Q: The target is a transcriptional regulator from Alphaproteobacteria, possibly just one domain of it: MTTVSTICDTLGRRAIADRVGVGLTTVSNAATSNCFPAKWYILIKAMCDEEGIECPMYLFSFVASSPVNRQQCEAVPSSEDAA

The starting design is a 94-residue minibinder: SNNNSFVSKEKLKKKLRKIIELVKKLPETEETKKVRKKAERVLEKLDKVKIPDSMAKSILEDLIDAILPGAKNNPEAAEEILDVILDYLDKKDN

The predicted pose of the binder on its target:
């Protein structure tokens, strides 16, 4: 199963940090929350394509950039019951 | 001989034009109006910037293909996809 952590393990957190222009802590925070910032998508997807690994769009925060929306990286509502 | 490894700028523009036409058919809300305006902005910028990397064009195609499903179900997600594309194109335009 592909997660942010498995992508980070394969690509290397240092390599990601260098490519997207952030510190290692910022990359580690994305792995902990299982959610990449949406603005990294083009860069991370390119790294994944170079390595031949899957990079699902649902691992990115395309709904909102607020910390409350970390679970929305899946892009699929998980509510069974509207009540 | 590869399937979609040769994504052209014209292919991206054609997809965007079709998306703009389809978004116009959605119920007009402030959200769908923003999606349409941003998609139009992307179309304009594609004319002005060079995207020499075929991998980048393929990734942009994937993002563009996600716009319409987003606009139907979650216009804010469609907006964010467009923002990512615009930010990328703005850096290429300087």
């Amino acid at each position: 199963m592909t997660t942010v952590s498995t992508i980070c393990d394969t690509l290397g957190r240092r390599a990601i940090a260098d490519r997207v222009g952030v510190g290692l802590t910022t990359v580690s925070n994305a792995a902990t929350s299982n959610c990449f910032p949406a603005k990294w998508y083009i860069l991370i997807k390119a790294m994944c394509d170079e390595e031949g690994i899957e990079c699902p769009m649902y691992l990115f925060s395309f709904v909102a950039s607020s910390p409350v929306n970390r679970q929305q990286c899946e892009a699929v509502p998980s509510s069974e019951d509207a009540a | 001989s590869n399937n979609n490894s040769f994504v052209s700028k014209e292919k991206l523009k054609k997809k965007l034009r079709k998306i703009i036409e389809l978004v116009k058919k959605l119920p007009e809300t402030e959200e769908t109006k923003k999606v349409r305006k941003k998609a139009e902005r992307v179309l304009e910028k594609l004319d002005k910037v060079k995207i020499p990397d075929s991998m980048a064009k393929s990734i942009l195609e994937d993002l563009i293909d996600a716009i319409l499903p987003g606009a139907k179900n979650n216009p804010e997600a469609a907006e964010e996809i467009l923002d990512v594309i615009l930010d990328y194109l703005d850096k290429k335009d300087n």

How does it sit?

A: Every structure and effect on binding here is a computed prediction, not a measurement. The binder uses two helices. From helix 3, M55, I59 and L63 lie along a target helix bearing Y41, I42, K45, A46, D49 and E50, while L63 and A66 reach target M57. From helix 4, E80, I81, V84 and Y88 together cover target A38, I42 and the loop residue F62.

Q: What does the mutant I81T+V84I do?

A: It is predicted to bind far worse. Both original helix 4 residues rest on target F62, and V84 also meets target A38 and I42. The mutant has no reliable docked structure. Threonine's polarity or isoleucine's extra bulk could disturb this hydrophobic patch, but the two cannot be separated.

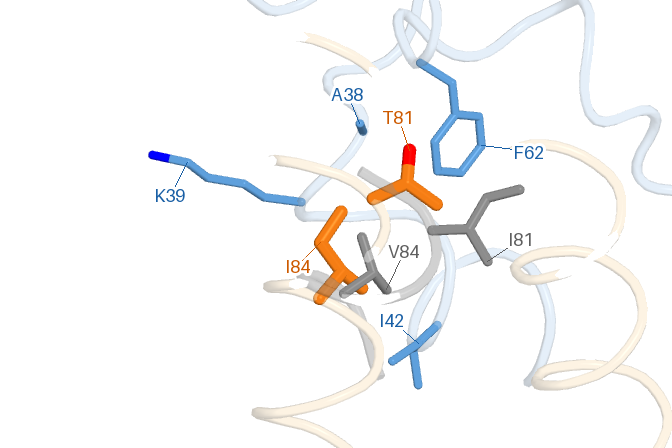
I81T+V84I near target A38, K39, I42 and F62, with old side chains gray, new ones orange and target residues blue. These views use one predicted model apiece and draw its polar contacts as dashes; the text follows the consensus of the predictions, so the two can differ.

Q: What about M55I, on helix 3?

A: It ranks about level with the start. Methionine lies against target A46, D49 and E50, and the shorter isoleucine keeps only A46 and D49. Binder Y88 picks up target L43, while binder A66 leaves target M57. With no net gain, M55 stays.

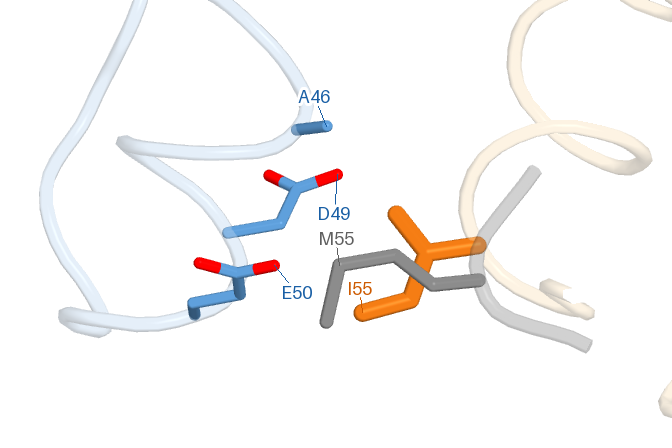
M55I beside target A46, D49 and E50.

Q: How does A66K+E80R fare?

A: The calculation favors it, making it the best design so far. Lysine touches target M57, as alanine did. At position 80, arginine keeps glutamate's contact with target F62, gives up A38 and hydrogen-bonds to the backbone of target S61. That bond may help, though neither replacement can be credited alone.

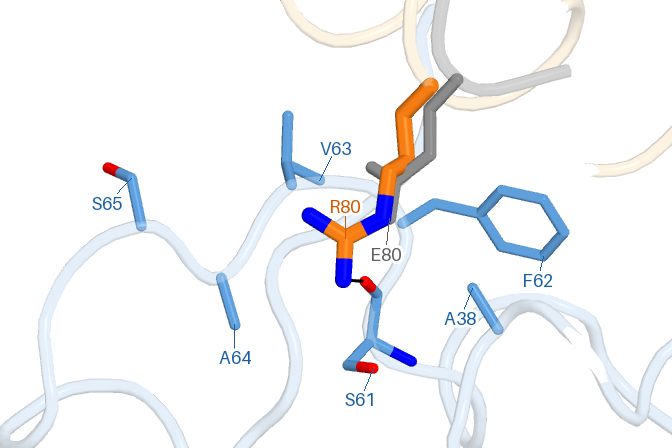
E80R with target A38 and the S61 to S65 stretch.

Q: And I59T on that design?

A: It comes out behind in the prediction. Isoleucine, on helix 3, spans target Y41, I42, K45 and A46, whereas threonine reaches only Y41 and I42. Binder M55 also loses target A46 and E50. A smaller, polar side chain probably covers this helix face too poorly, so I59 stays.

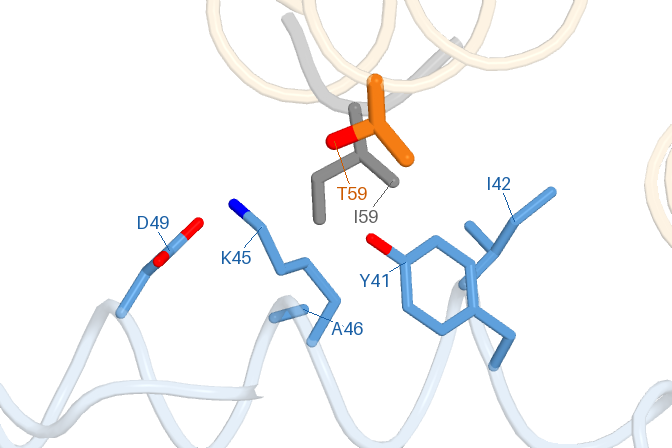
I59T against target Y41, I42, K45, A46 and D49.

Q: What happens with Y88E?

A: This is computed to be unfavorable. Glutamate still touches target I42 from helix 4, but it offers a charge where tyrosine offered a broad ring, presumably a poorer match for a hydrocarbon side chain. Binder M55 also slips off target D49. Tyrosine is kept.

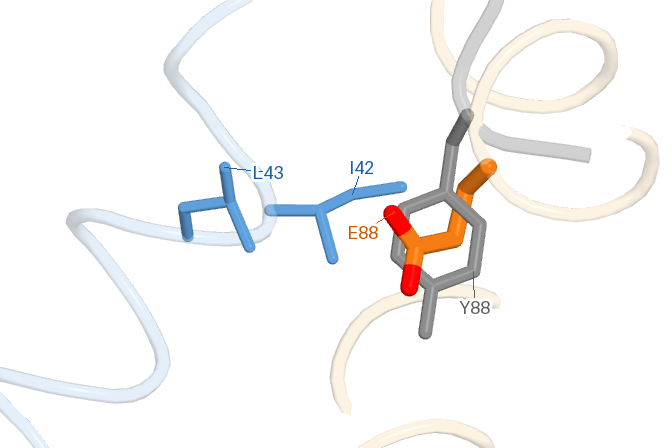
Y88E near target I42 and L43.

Q: And glutamate one turn earlier, V84E?

A: That mutant ranks far lower and is dropped. In the best design so far, valine nestles among target A38, K39, I42 and F62. With glutamate, no dependable placement emerges. Burying a carboxylate in these mostly nonpolar surroundings is likely costly, even with a lysine nearby.

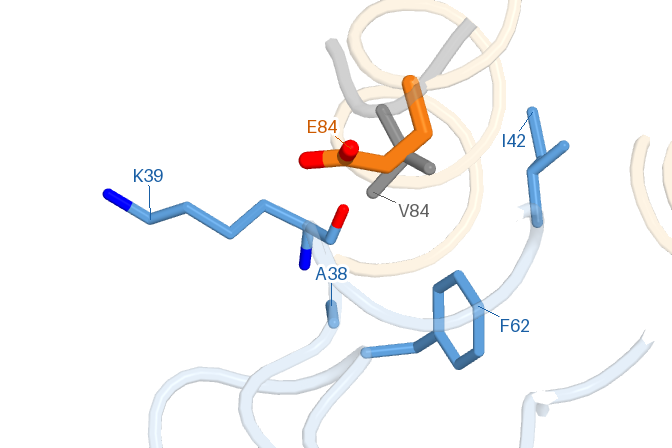
V84E among target A38, K39, I42 and F62.

Q: What does R80S do?

A: It is predicted to bind better and is carried forward. Arginine bonded to the backbone of target S61 and leaned on F62. Serine instead sits against target V63 and hydrogen-bonds to its backbone. Binder N74 gains a bond to the backbone of target A64, and binder A77 meets target S65. A small polar residue seems to let the loop settle closer.

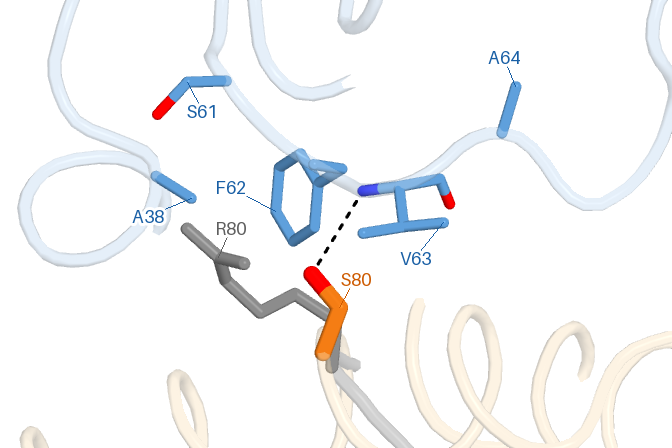
R80S with target A38, S61, F62, V63 and A64.

Q: How about A56I+E76P?

A: The pair comes out ahead in the prediction, and both are kept. Alanine on helix 3 had no consistent target contact, but isoleucine reaches target I42. Position 76, near the start of helix 4, only grazes target V63 with either residue. Added hydrophobic packing could explain the gain, as could proline stiffening the backbone.

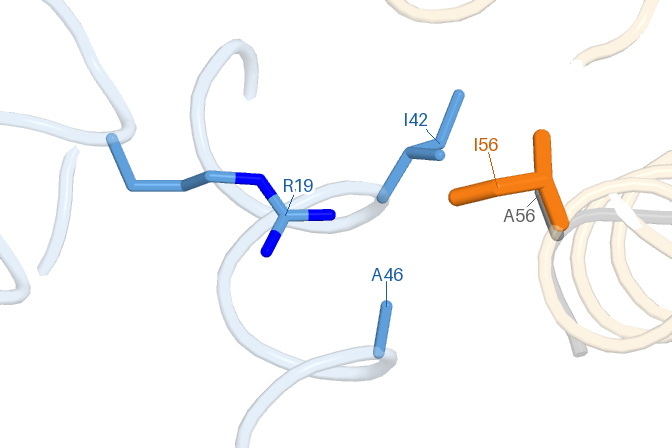
A56I with target R19, I42 and A46.

Q: What does the calculation make of L63W?

A: It strongly disfavors it. Leucine fits against target Y41, I42 and M57, and with tryptophan the model finds no convincing way to dock. The large, rigid ring system probably cannot fit the same space. L63 remains.

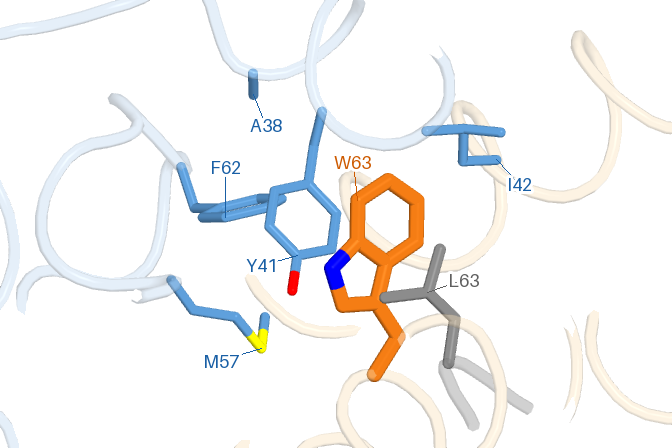
L63W among target A38, Y41, I42, M57 and F62.

Q: What about I59A+N73G?

A: It is predicted to bind much worse, and neither replacement is kept. I59 covered target Y41, I42, K45 and A46, while N73, at the end of helix 3, only brushed target S65. The mutant's placement is unreliable. Lost bulk at position 59 would agree with I59T, but glycine's flexibility may contribute too.

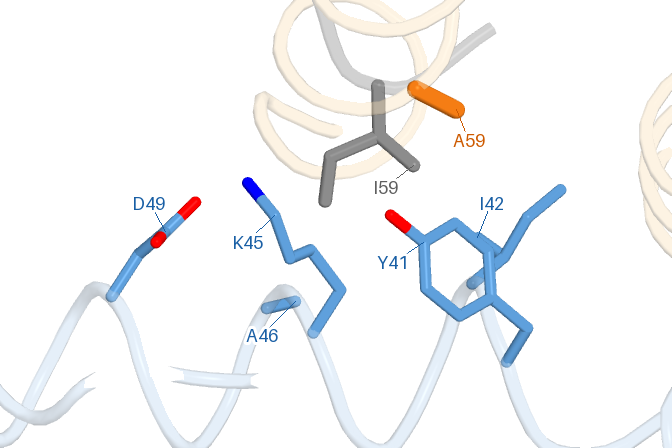
I59A beside target Y41, I42, K45, A46 and D49.

Q: And L60E?

A: It falls far behind in the prediction and is set aside. Leucine only skims target I42, and glutamate makes no lasting contact, yet the interface shifts. Binder M55 loses target D49 and E50, and binder I56 loses target I42. Binder D62 gains a hydrogen bond to target Y41, and binder L63 meets target F62. Leucine may help hold helix 3 in position, a role a charged residue would fill poorly.

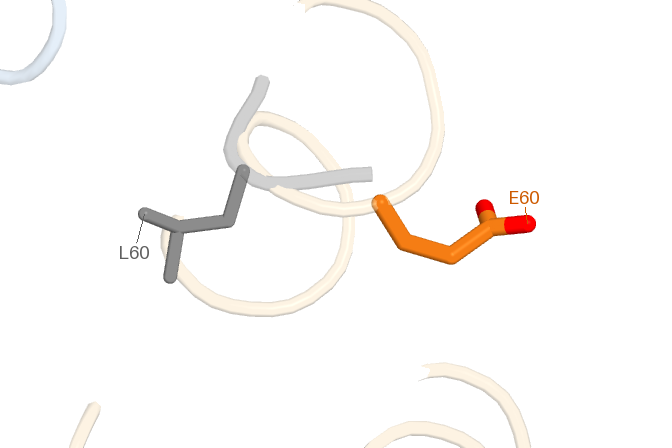
L60E, with the old binder overlaid on the new pose and no target residue near enough to draw.

Q: How does G70N fare?

A: It is computed to be favorable and becomes the best design so far. Glycine, late in helix 3, had no regular contact with the target, and asparagine just grazes target S65. So light a contact hardly explains the gain. A less flexible backbone is one possibility.

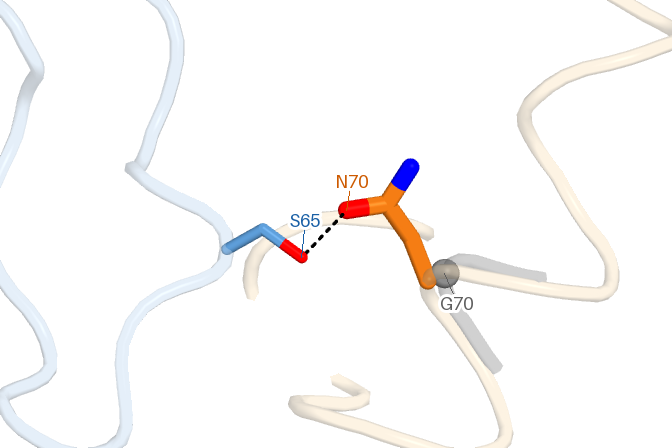
G70N near target S65.

Q: What happens with L63F?

A: It ranks far lower, so leucine stays. Phenylalanine keeps leucine's contacts with target Y41, I42 and M57 and adds F62, while binder I59 loses target Y41. Touching more residues need not mean fitting better. Together with L63W, this suggests that an aromatic ring crowds the site.

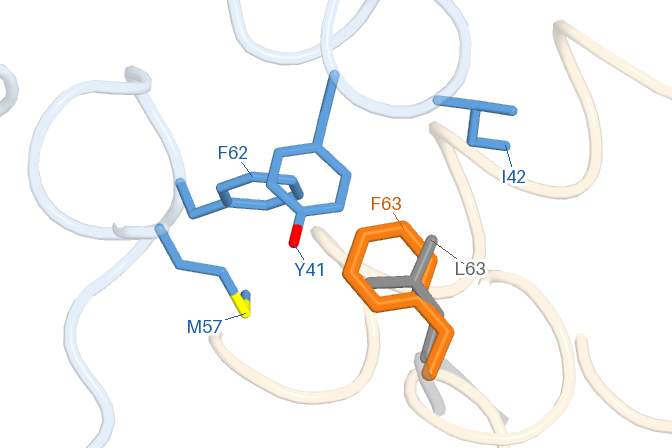
L63F among target Y41, I42, M57 and F62.

Q: And S80I?

A: The calculation disfavors it, and serine is retained. Isoleucine rests on target F62 but has no hydroxyl, and the bond to the backbone of target V63 disappears. Binder L63 gains target F62, but binder N74 loses target A64 and S65, and binder I56 loses target I42. Nonpolar bulk appears to unsettle the fit along the loop.

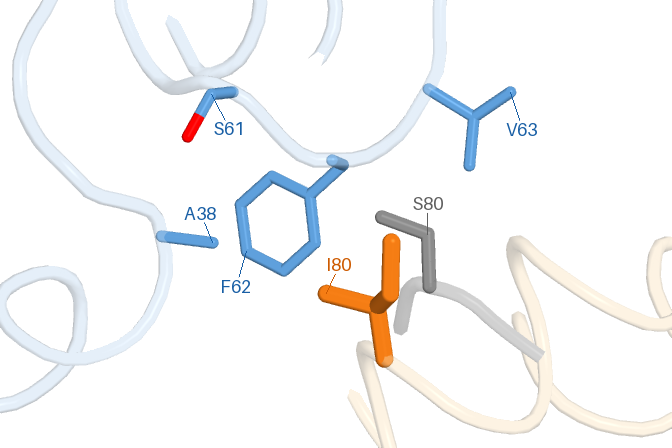
S80I with target A38, S61, F62 and V63.

Q: What about restoring the starting residues with N70G+P76E?

A: That is predicted to bind worse, so N70 and P76 stay. Before and after, position 70 brushes target S65 and position 76 brushes target V63. Binder L63 and A77 even gain target F62 and S65, respectively, so contacts do not explain the decline. It agrees with the earlier result for G70N, but leaves proline's own contribution open.

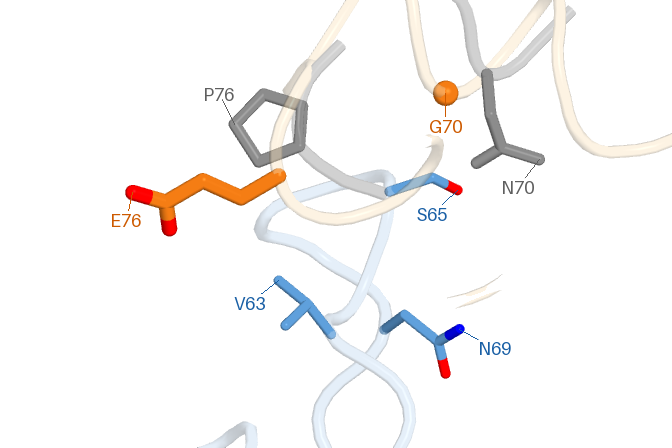
N70G+P76E near target V63, S65 and N69.

Q: How does P76E+S80E do?

A: It is computed to be strongly unfavorable and is not kept. Position 76 loses its faint contact with target V63. Glutamate at 80 keeps serine's packing and backbone bond there and adds target F62, but binder L63 leaves target M57, and binder N74 leaves target S65. The bond alone is evidently not enough. Glutamate's length or charge may matter, although the replacements are not isolated.

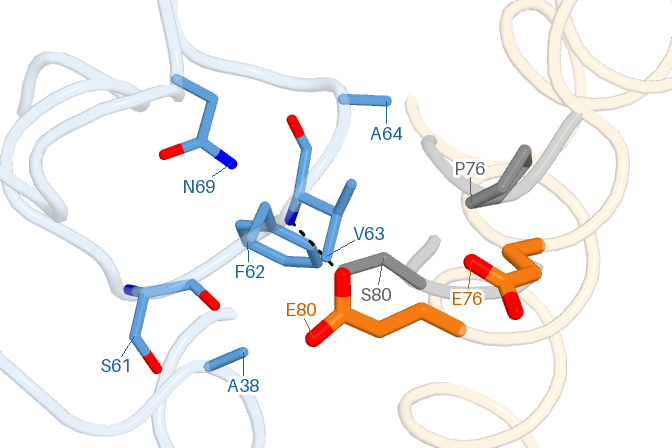
P76E+S80E with target A38, S61 to A64, and N69.

Q: Which design is best overall?

A: It is the one reached with G70N, which differs from the start by A56I+A66K+G70N+E76P+E80S. It is predicted to bind far better than the start, with a confidently modelled interface.

Its sequence is: SNNNSFVSKEKLKKKLRKIIELVKKLPETEETKKVRKKAERVLEKLDKVKIPDSMIKSILEDLIDKILPNAKNNPPAAESILDVILDYLDKKDN

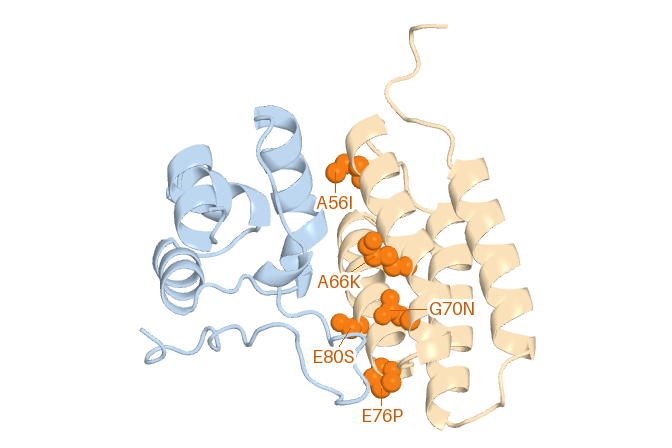
The final complex, with the target pale blue, the binder pale orange and side chains that differ from the start as orange spheres.

Q: What does this target want from a binder?

A: The predictions favor a closely fitted hydrophobic surface around target Y41, I42, M57 and F62. On binder helix 3, that means isoleucine at 59 and leucine at 60 and 63, with methionine or isoleucine at 55. On helix 4, it means valine at 84 and tyrosine at 88. I56 and I81 extend this surface, though their individual effects are not isolated, nor are those of K66 and P76.

Along the target's V63 to S65 loop, the predictions favor serine at binder position 80, which hydrogen-bonds to the target backbone, as does binder N74. Asparagine is preferred to glycine at 70. They disfavor aromatic rings at 63, a smaller side chain at 59, glutamate at 60, 84 or 88, and bulkier residues in place of S80.